# Minibinder variants against a bacterial sensory transduction regulator

The target is a bacterial sensory transduction regulator from Actinomycetaceae.

Target sequence: MSVTTTDPVTIDRIARALEDMGVFPFISSKDQVAALLPNRTIRFIVPPTSPAQGVVDYPRFFHPSHQQALLETMRTLNASTYVPKATTYTSEQGMIGIRLFHCFNWVAGATHEQLAEEVQQFVLASIAVQNRLDQMYVDPWTKEASNA

Starting binder sequence: SEEEIEGLYRERVRRLLKDIDEAADYALRASESPEELSNSLEMIYKQFRIFMAYFSRIRDPAVRRQARDLREKLEALLRRYGSPEVRAKFGLN

This is the structural model for those sequences.
């Protein structure tokens, strides 16, 4: 196995990169590898005809009354953060969630070192953004939430 | 309110429980040795316990049933496939 050779990026290679950084991966379909974190799942989607993406959903949900504040927060985060980008989405029950994502430029493959670095960057940067969100919004699971 | 908090987290918890269940199924089909399977199930069970502590305030009956069913599945898998050390660690002898 050559560390200097650019090879196609596969879900197996991504799974190995996750294992190497101490995160438990699982392959959930032919085009997707996922990894368990303490309160969220990170997904890497590698479709045959589209750019690969990393996706992670922030664990908390918000009532629709927070939509404008959350959109402004996403604008602020995205202005200061290159990877990942943050957006809102509406759940099937009508609650607002936050999704972090990044499109990878792996069309020509990646070396072992490039892949490891880019997987690690997405995982760690996503955690950092989510920690910042935790600081901006009171965790509704604490009994002393001040902004219910 | 407790209902408002639960509403915010219900959808997330259902998805995360499904992900843990899928990870356990993956470990069963992808592990290449009894030792590897035991280690994978241990990691998955640890993540499940951390997850349940994080979402301990949810009261929705369907979510609680789903969580209980998953706990029982994971514990049964550990009793069947976990090494003696792993089983002893979690009191699953």
């Amino acid at each position: 196995m050559s560390v200097t050779t650019t090879d196609p990026v596969t879900i197996d290679r991504i799974a190995r990169a996750l294992e190497d950084m101490g995160v438990f991966p699982f392959i959930s379909s032919k085009d997707q590898v996922a990894a368990l974190l303490p309160n969220r799942t990170i997904r890497f989607i590698v479709p045959p005809t589209s750019p690969a993406q990393g996706v992670v959903d922030y664990p908390r949900f918000f009532h629709p009354s927070h939509q404008q504040a959350l959109l402004e927060t996403m604008r602020t985060l995205n202005a200061s953060t290159y990877v990942p980008k943050a957006t809102t989405y509406t759940s099937e029950q009508g609650m607002i969630g936050i999704r972090l994502f990044h499109c990878f430029n792996w069309v020509a493959g990646a070396t072992h070192e490039q892949l490891a670095e880019e997987v690690q960057q997405f995982v760690l940067a996503s955690i950092a953004v989510q920690n910042r969100l935790d600081q901006m919004y009171v965790d509704p699971w604490t009994k002393e939430a001040s902004n219910a | 309110s407790e209902e408002e908090i639960e509403g915010l987290y219900r959808e997330r918890v259902r998805r995360l429980l499904k992900d843990i269940d899928e990870a356990a199924d993956y470990a069963l089909r992808a592990s290449e040795s009894p030792e590897e399977l035991s280690n994978s199930l241990e990691m998955i069970y640890k993540q499940f316990r951390i997850f349940m502590a994080y979402f301990s305030r949810i009261r929705d009956p369907a979510v609680r049933r789903q969580a209980r069913d998953l706990r029982e599945k994971l514990e049964a898998l550990l009793r069947r496939y976990g090494s003696p050390e792993v089983r002893a660690k979690f009191g699953l002898n």

Every structure and effect on binding described here is computed, not measured.

## Gln47Tyr and Phe55His

With Gln47Tyr and Phe55His in the binder's second helix, computed binding goes up sharply. Gln47 touches only target Leu36, whereas the broader tyrosine ring also covers Leu37 and Pro38. His55 stays against target Trp141 and turns packing with Asn39 into a hydrogen bond. Either replacement could explain the gain, and this design becomes the current lead.

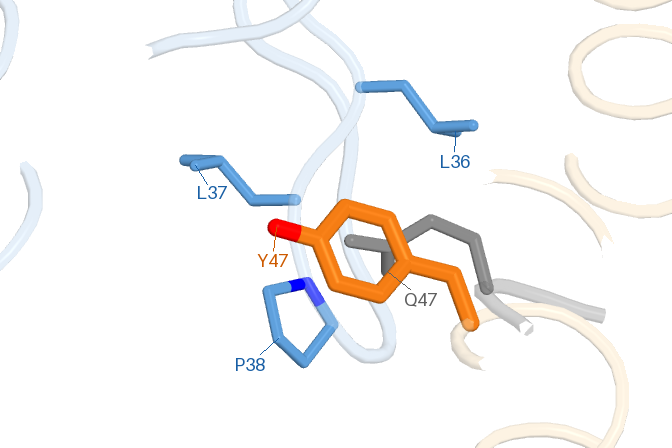
Gln47Tyr, with the old side chain gray, the new one orange, and target Leu36, Leu37 and Pro38 blue. Each close-up shows one of several predicted models, with close polar atoms joined by dashes; the discussion ignores those that don't recur across predictions.

## Leu16His

Leu16His, in the first helix, is predicted to be advantageous. Leucine rests against target Asn39 and Arg40; histidine keeps these contacts and hydrogen-bonds to Thr41 and the backbone of Leu37 and Pro38. Satisfying these polar groups probably accounts for the improvement. His16 joins the current lead.

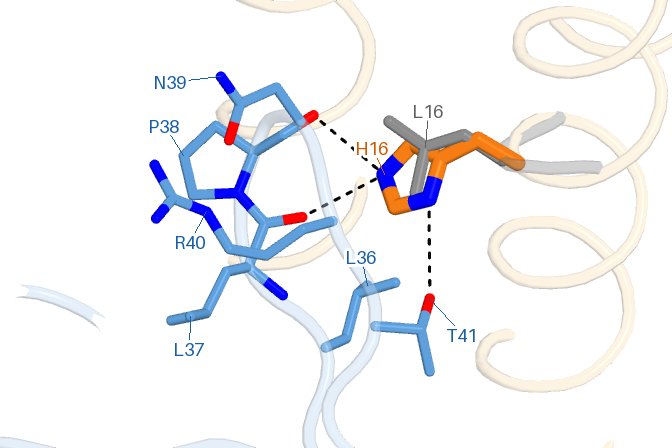
Leu16His beside target Leu36 through Thr41.

## Glu2Ser

Glu2Ser leaves computed binding about the same. Neither side chain, at the start of the first helix, makes lasting contact with the target. The current lead keeps Glu2.

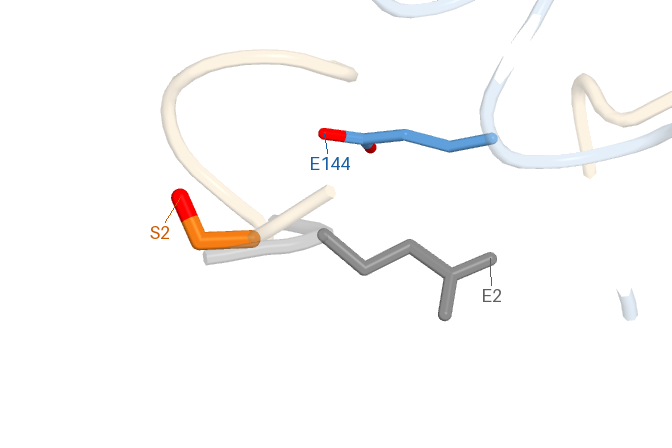
Glu2Ser with target Glu144.

## Glu2Arg and Glu22Ala

Together, Glu2Arg and Glu22Ala are predicted to be tolerated, without a gain, and are not kept. Arg2 finds no steady partner. Farther along the first helix, alanine still meets target Phe26, suggesting that this contact does not need glutamate's charge.

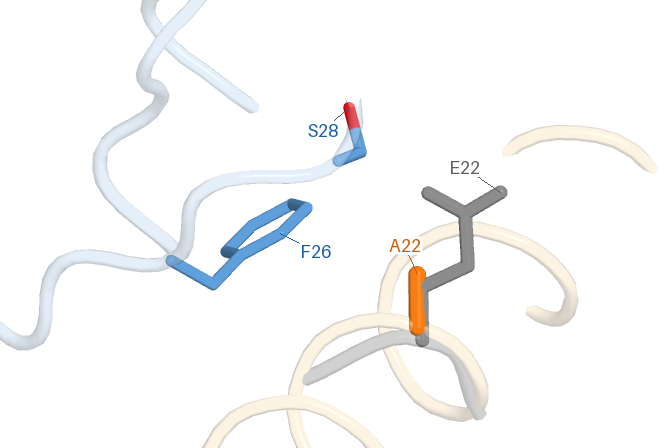
Glu22Ala with target Phe26 and Ser28.

## Ser1Asp and Ser40Arg

Ser1Asp with Ser40Arg is computed to be strongly unfavorable, and both are dropped. The binder can no longer be placed reliably. Ser1 has no regular target contact, but Ser40 in the second helix lies against target Phe24, where a long, charged arginine may fit poorly.

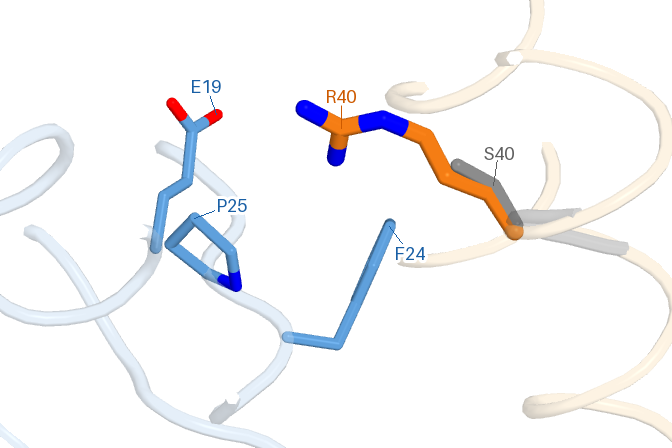
Ser40Arg laid onto the earlier design's pose, with target Glu19, Phe24 and Pro25.

## Ser1Arg, Leu8Lys and Arg12Ile

Computed binding goes down steeply with Ser1Arg, Leu8Lys and Arg12Ile, so the current lead stands. No dependable pose emerges. Lysine may bring charge into Leu8's hydrophobic site at target Phe61 and Met95. Isoleucine also cannot reproduce Arg12's hydrogen bonds to target Tyr89 and the backbone of Tyr58 and Pro59, so the cause is not isolated.

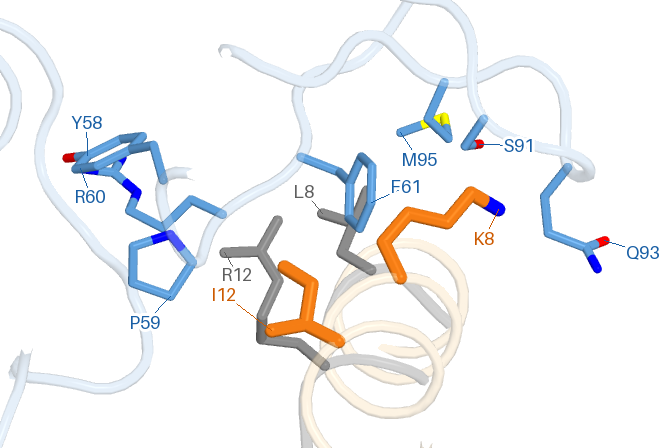
Leu8Lys and Arg12Ile with target Tyr58 through Phe61 and Met95.

## Tyr9Arg, Ser40Ile and Arg57Ile

The design with Tyr9Arg, Ser40Ile and Arg57Ile is expected to bind about as well as the current lead, which stays. Arg9 replaces tyrosine's hydrogen bond to target Asp139 with a salt bridge, perhaps offset by repulsion from target Arg60. Ile40 still touches target Phe24, and Ile57 stays against target Trp141 but loses the hydrogen bond to its backbone.

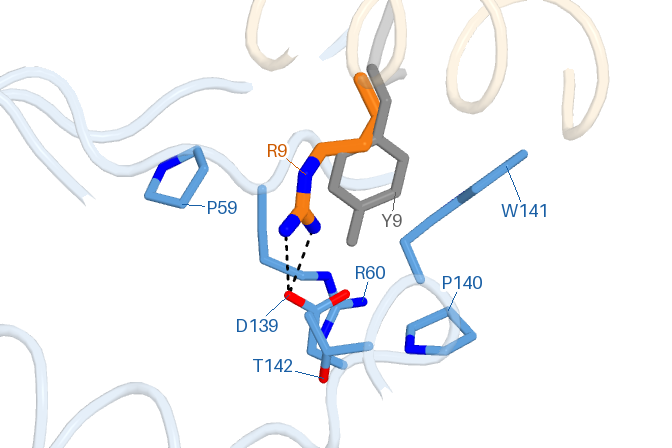
Tyr9Arg with target Pro59, Arg60, Asp139 and Trp141.

## His16Met, Tyr47His and Tyr54Ala

Combining His16Met, Tyr47His and Tyr54Ala is predicted to be damaging, and none is kept. Methionine, like leucine, meets target Asn39 and Arg40 without hydrogen bonding. Ala54 gives up tyrosine's hydrogen bond to target Asp139. His47 preserves the ring's packing and bonds to the target Leu36 backbone, making positions 16 and 54 the likelier causes.

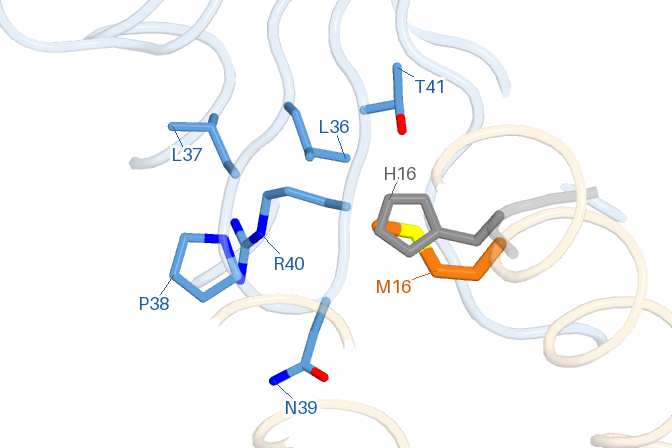
His16Met beside target Leu36 through Thr41.

## Glu2His, Ala23Tyr and Ala27Phe

A weaker binder is expected from Glu2His, Ala23Tyr and Ala27Phe, so the current lead is unchanged. His2 reaches target Trp141, Tyr23 adds target Leu36 and a hydrogen bond to the Phe24 backbone, and Phe27 grazes target Pro25. However, binder Glu22 and Tyr26 lose contact with target Phe26 and Pro25, respectively. The added bulk may displace the first helix, though the contacts do not settle this.

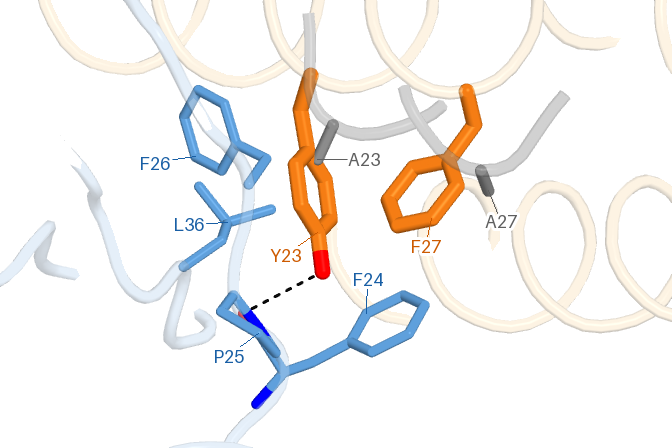
Ala23Tyr and Ala27Phe with target Phe24, Pro25, Phe26 and Leu36.

## Gly7Ala, Arg12Pro and Tyr54Lys

Gly7Ala, Arg12Pro and Tyr54Lys are computed to be favorable together, and all enter the current lead. Pro12 gives up arginine's hydrogen bonds but nestles against target Pro59, Arg60 and Phe61, while binder Leu8 gains a backbone-to-backbone hydrogen bond with Phe61. Lys54 forms a salt bridge with target Asp139 in place of tyrosine's hydrogen bond, and Ala7 only brushes target Phe61 and Met95. Proline usually disrupts helices, but here it may permit a closer backbone approach. No design separates these contributions.

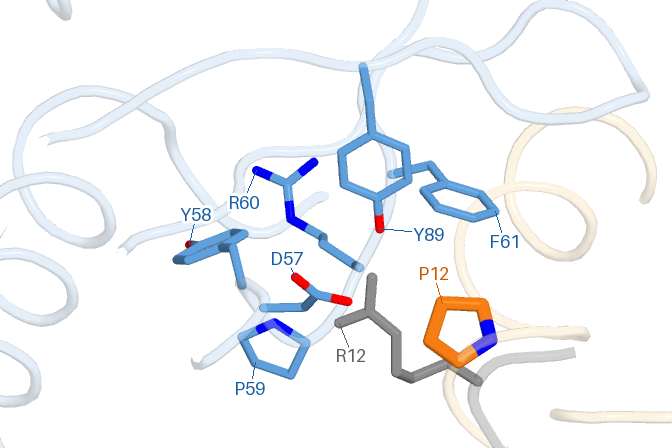
Arg12Pro with target Asp57 through Phe61 and Tyr89.

## Glu22Met

Glu22Met is predicted to be neutral and is not adopted. Methionine retains the contact with target Phe26 and extends to Ser28, but this extra packing appears to add little.

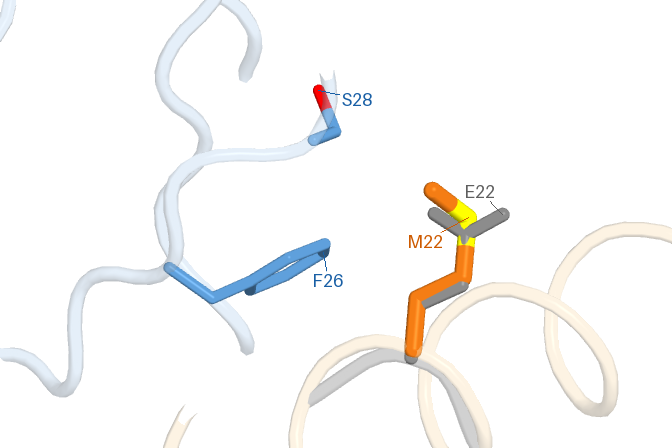
Glu22Met with target Phe26 and Ser28.

## Arg29Met, Met43Leu and Ala53Lys

Computed binding holds steady with Arg29Met, Met43Leu and Ala53Lys, and the current lead stays. Met29 loses arginine's hydrogen bond to the target Ile27 backbone, which seems dispensable. Leu43 takes over the hydrophobic contact with target Phe24, and Lys53 gives up only a glancing contact with target Lys143.

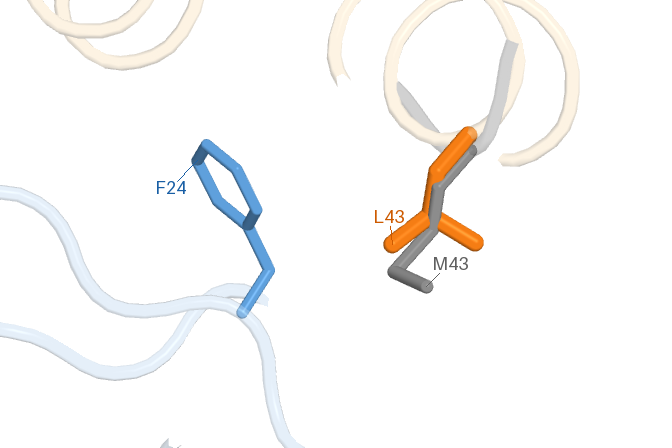
Met43Leu with target Phe24.

## Ala23Lys and Ile58His

The pair Ala23Lys and Ile58His is predicted to be severely damaging and is discarded. The model finds no convincing placement for the binder. In the current lead, Ala23 sits against target Phe24 and Phe26, and Ile58, in a loop, against target Trp141. Lysine may be too large and polar for its site, although histidine could also contribute.

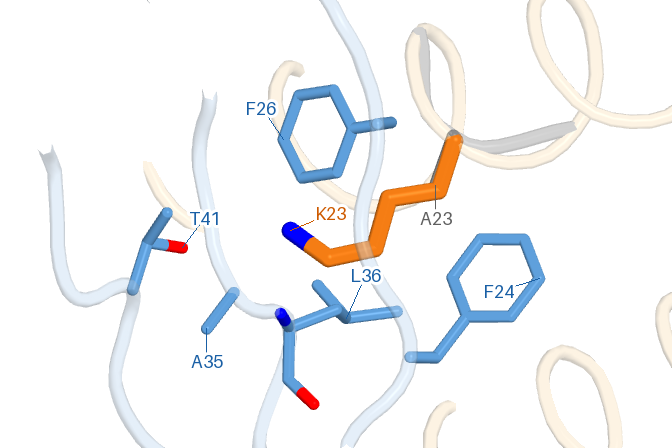
Ala23Lys laid onto the earlier design's pose, with target Phe24, Phe26 and Leu36.

## His16Arg, Phe51Leu and Ile58Phe

His16Arg, Phe51Leu and Ile58Phe make little difference to computed binding and are not carried forward. Arginine reproduces histidine's hydrogen bonds and also bonds to the target Arg40 backbone. Leu51 loses the packing with target Pro38 and Asn39, and Phe58 only skims target Trp141. New contacts, including a hydrogen bond from binder His55 to that tryptophan, may compensate.

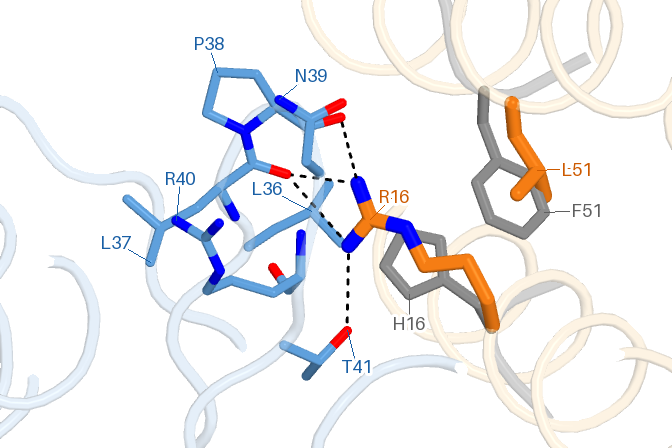
His16Arg and Phe51Leu beside target Leu36 through Thr41.

## Arg57Asn

Arg57Asn is predicted to be tolerated, with no benefit. Both side chains lie against target Trp141, so this loop position apparently needs no positive charge. The current lead keeps Arg57.

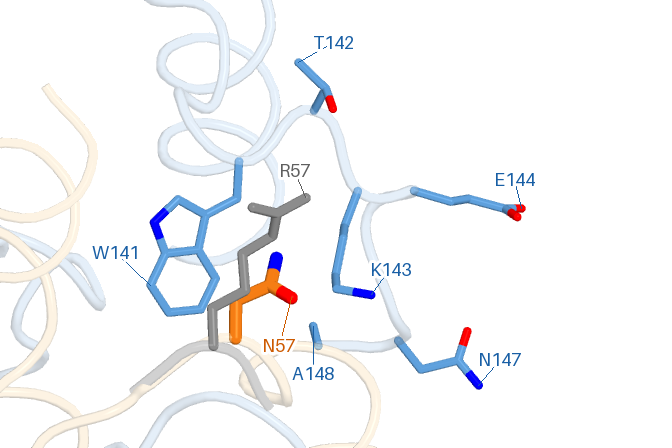
Arg57Asn with target Trp141 through Glu144.

## Leu8Tyr, Asp19Gly and Arg57Leu

With Leu8Tyr, Asp19Gly and Arg57Leu, the design is expected to be a much weaker binder and is set aside. Its pose is uncertain. Tyrosine may crowd Leu8's site at target Phe61, Phe62 and Met95. Glycine removes Asp19's hydrogen bond to target Thr41 and salt bridge with Arg43, and may loosen the first helix. Position 57 is less suspect because it accepts other replacements.

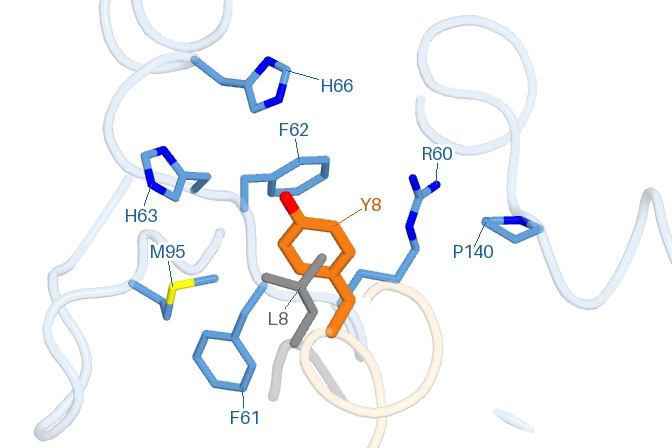
Leu8Tyr with target Phe61, Phe62, His63 and Met95.

## His16Tyr, Tyr26Asp and Lys54Asn

Computed binding is essentially unchanged by His16Tyr, Tyr26Asp and Lys54Asn, so none is kept. Tyr16 hydrogen-bonds to the target backbone at Leu37, as histidine does, and at Asn39. Asp26 loses target Pro25 but bonds to the Ile27 backbone, while Asn54 trades the salt bridge with target Asp139 for a hydrogen bond to Asn39. These exchanges plausibly balance.

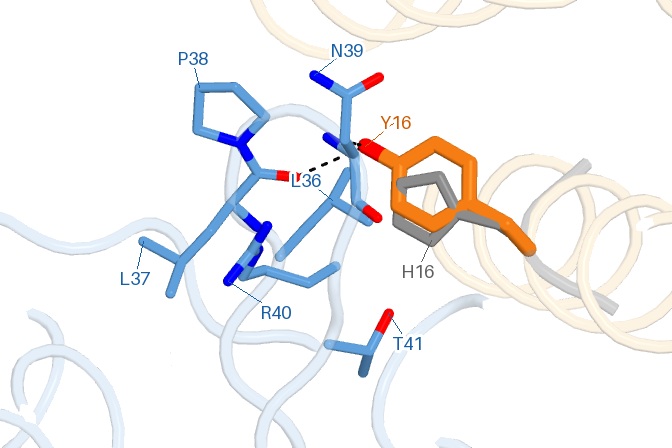
His16Tyr beside target Leu36 through Thr41.

## The resulting design and what the predictions favor

The best design overall carries Gly7Ala, Arg12Pro, Leu16His, Gln47Tyr, Tyr54Lys and Phe55His, and is expected to be a far stronger binder than the start.

Final binder sequence: SEEEIEALYREPVRRHLKDIDEAADYALRASESPEELSNSLEMIYKYFRIFMAKHSRIRDPAVRRQARDLREKLEALLRRYGSPEVRAKFGLN

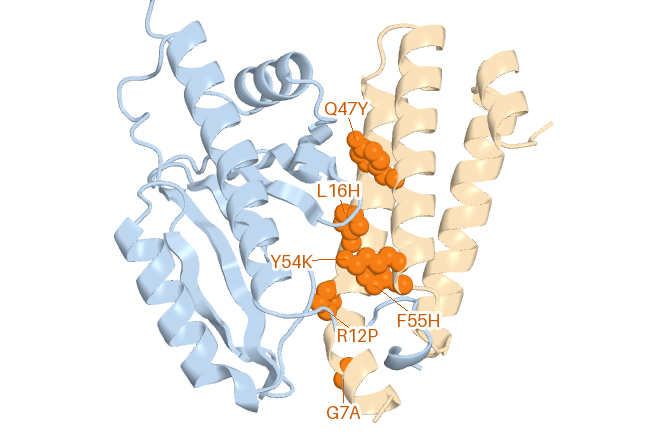
The final complex, with the target pale blue, the binder pale orange, and side chains that differ from the start as orange spheres.

On the binder's first helix, the predictions most clearly favor a side chain at position 16 that hydrogen-bonds to the target backbone around Leu37. Histidine improves on leucine by itself, and arginine and tyrosine are tolerated in combinations. Grouped replacements suggest keeping leucine at 8 and proline at 12 against target Phe61, aspartate at 19 for target Thr41 and Arg43, and a small residue at 23 against target Phe24 and Phe26.

On the second helix, again judging from combinations, the predictions favor an aromatic ring at 47 over target Leu36 to Pro38, a polar partner at 54 for target Asp139 or Asn39, and histidine at 55 beside target Trp141. Binder positions 2, 22 and 57 appear permissive.

The predictions argue against long, charged side chains at binder positions 8, 23 and 40, bulky rings at 8 and 23, and glycine at 19, although each appears only alongside other replacements.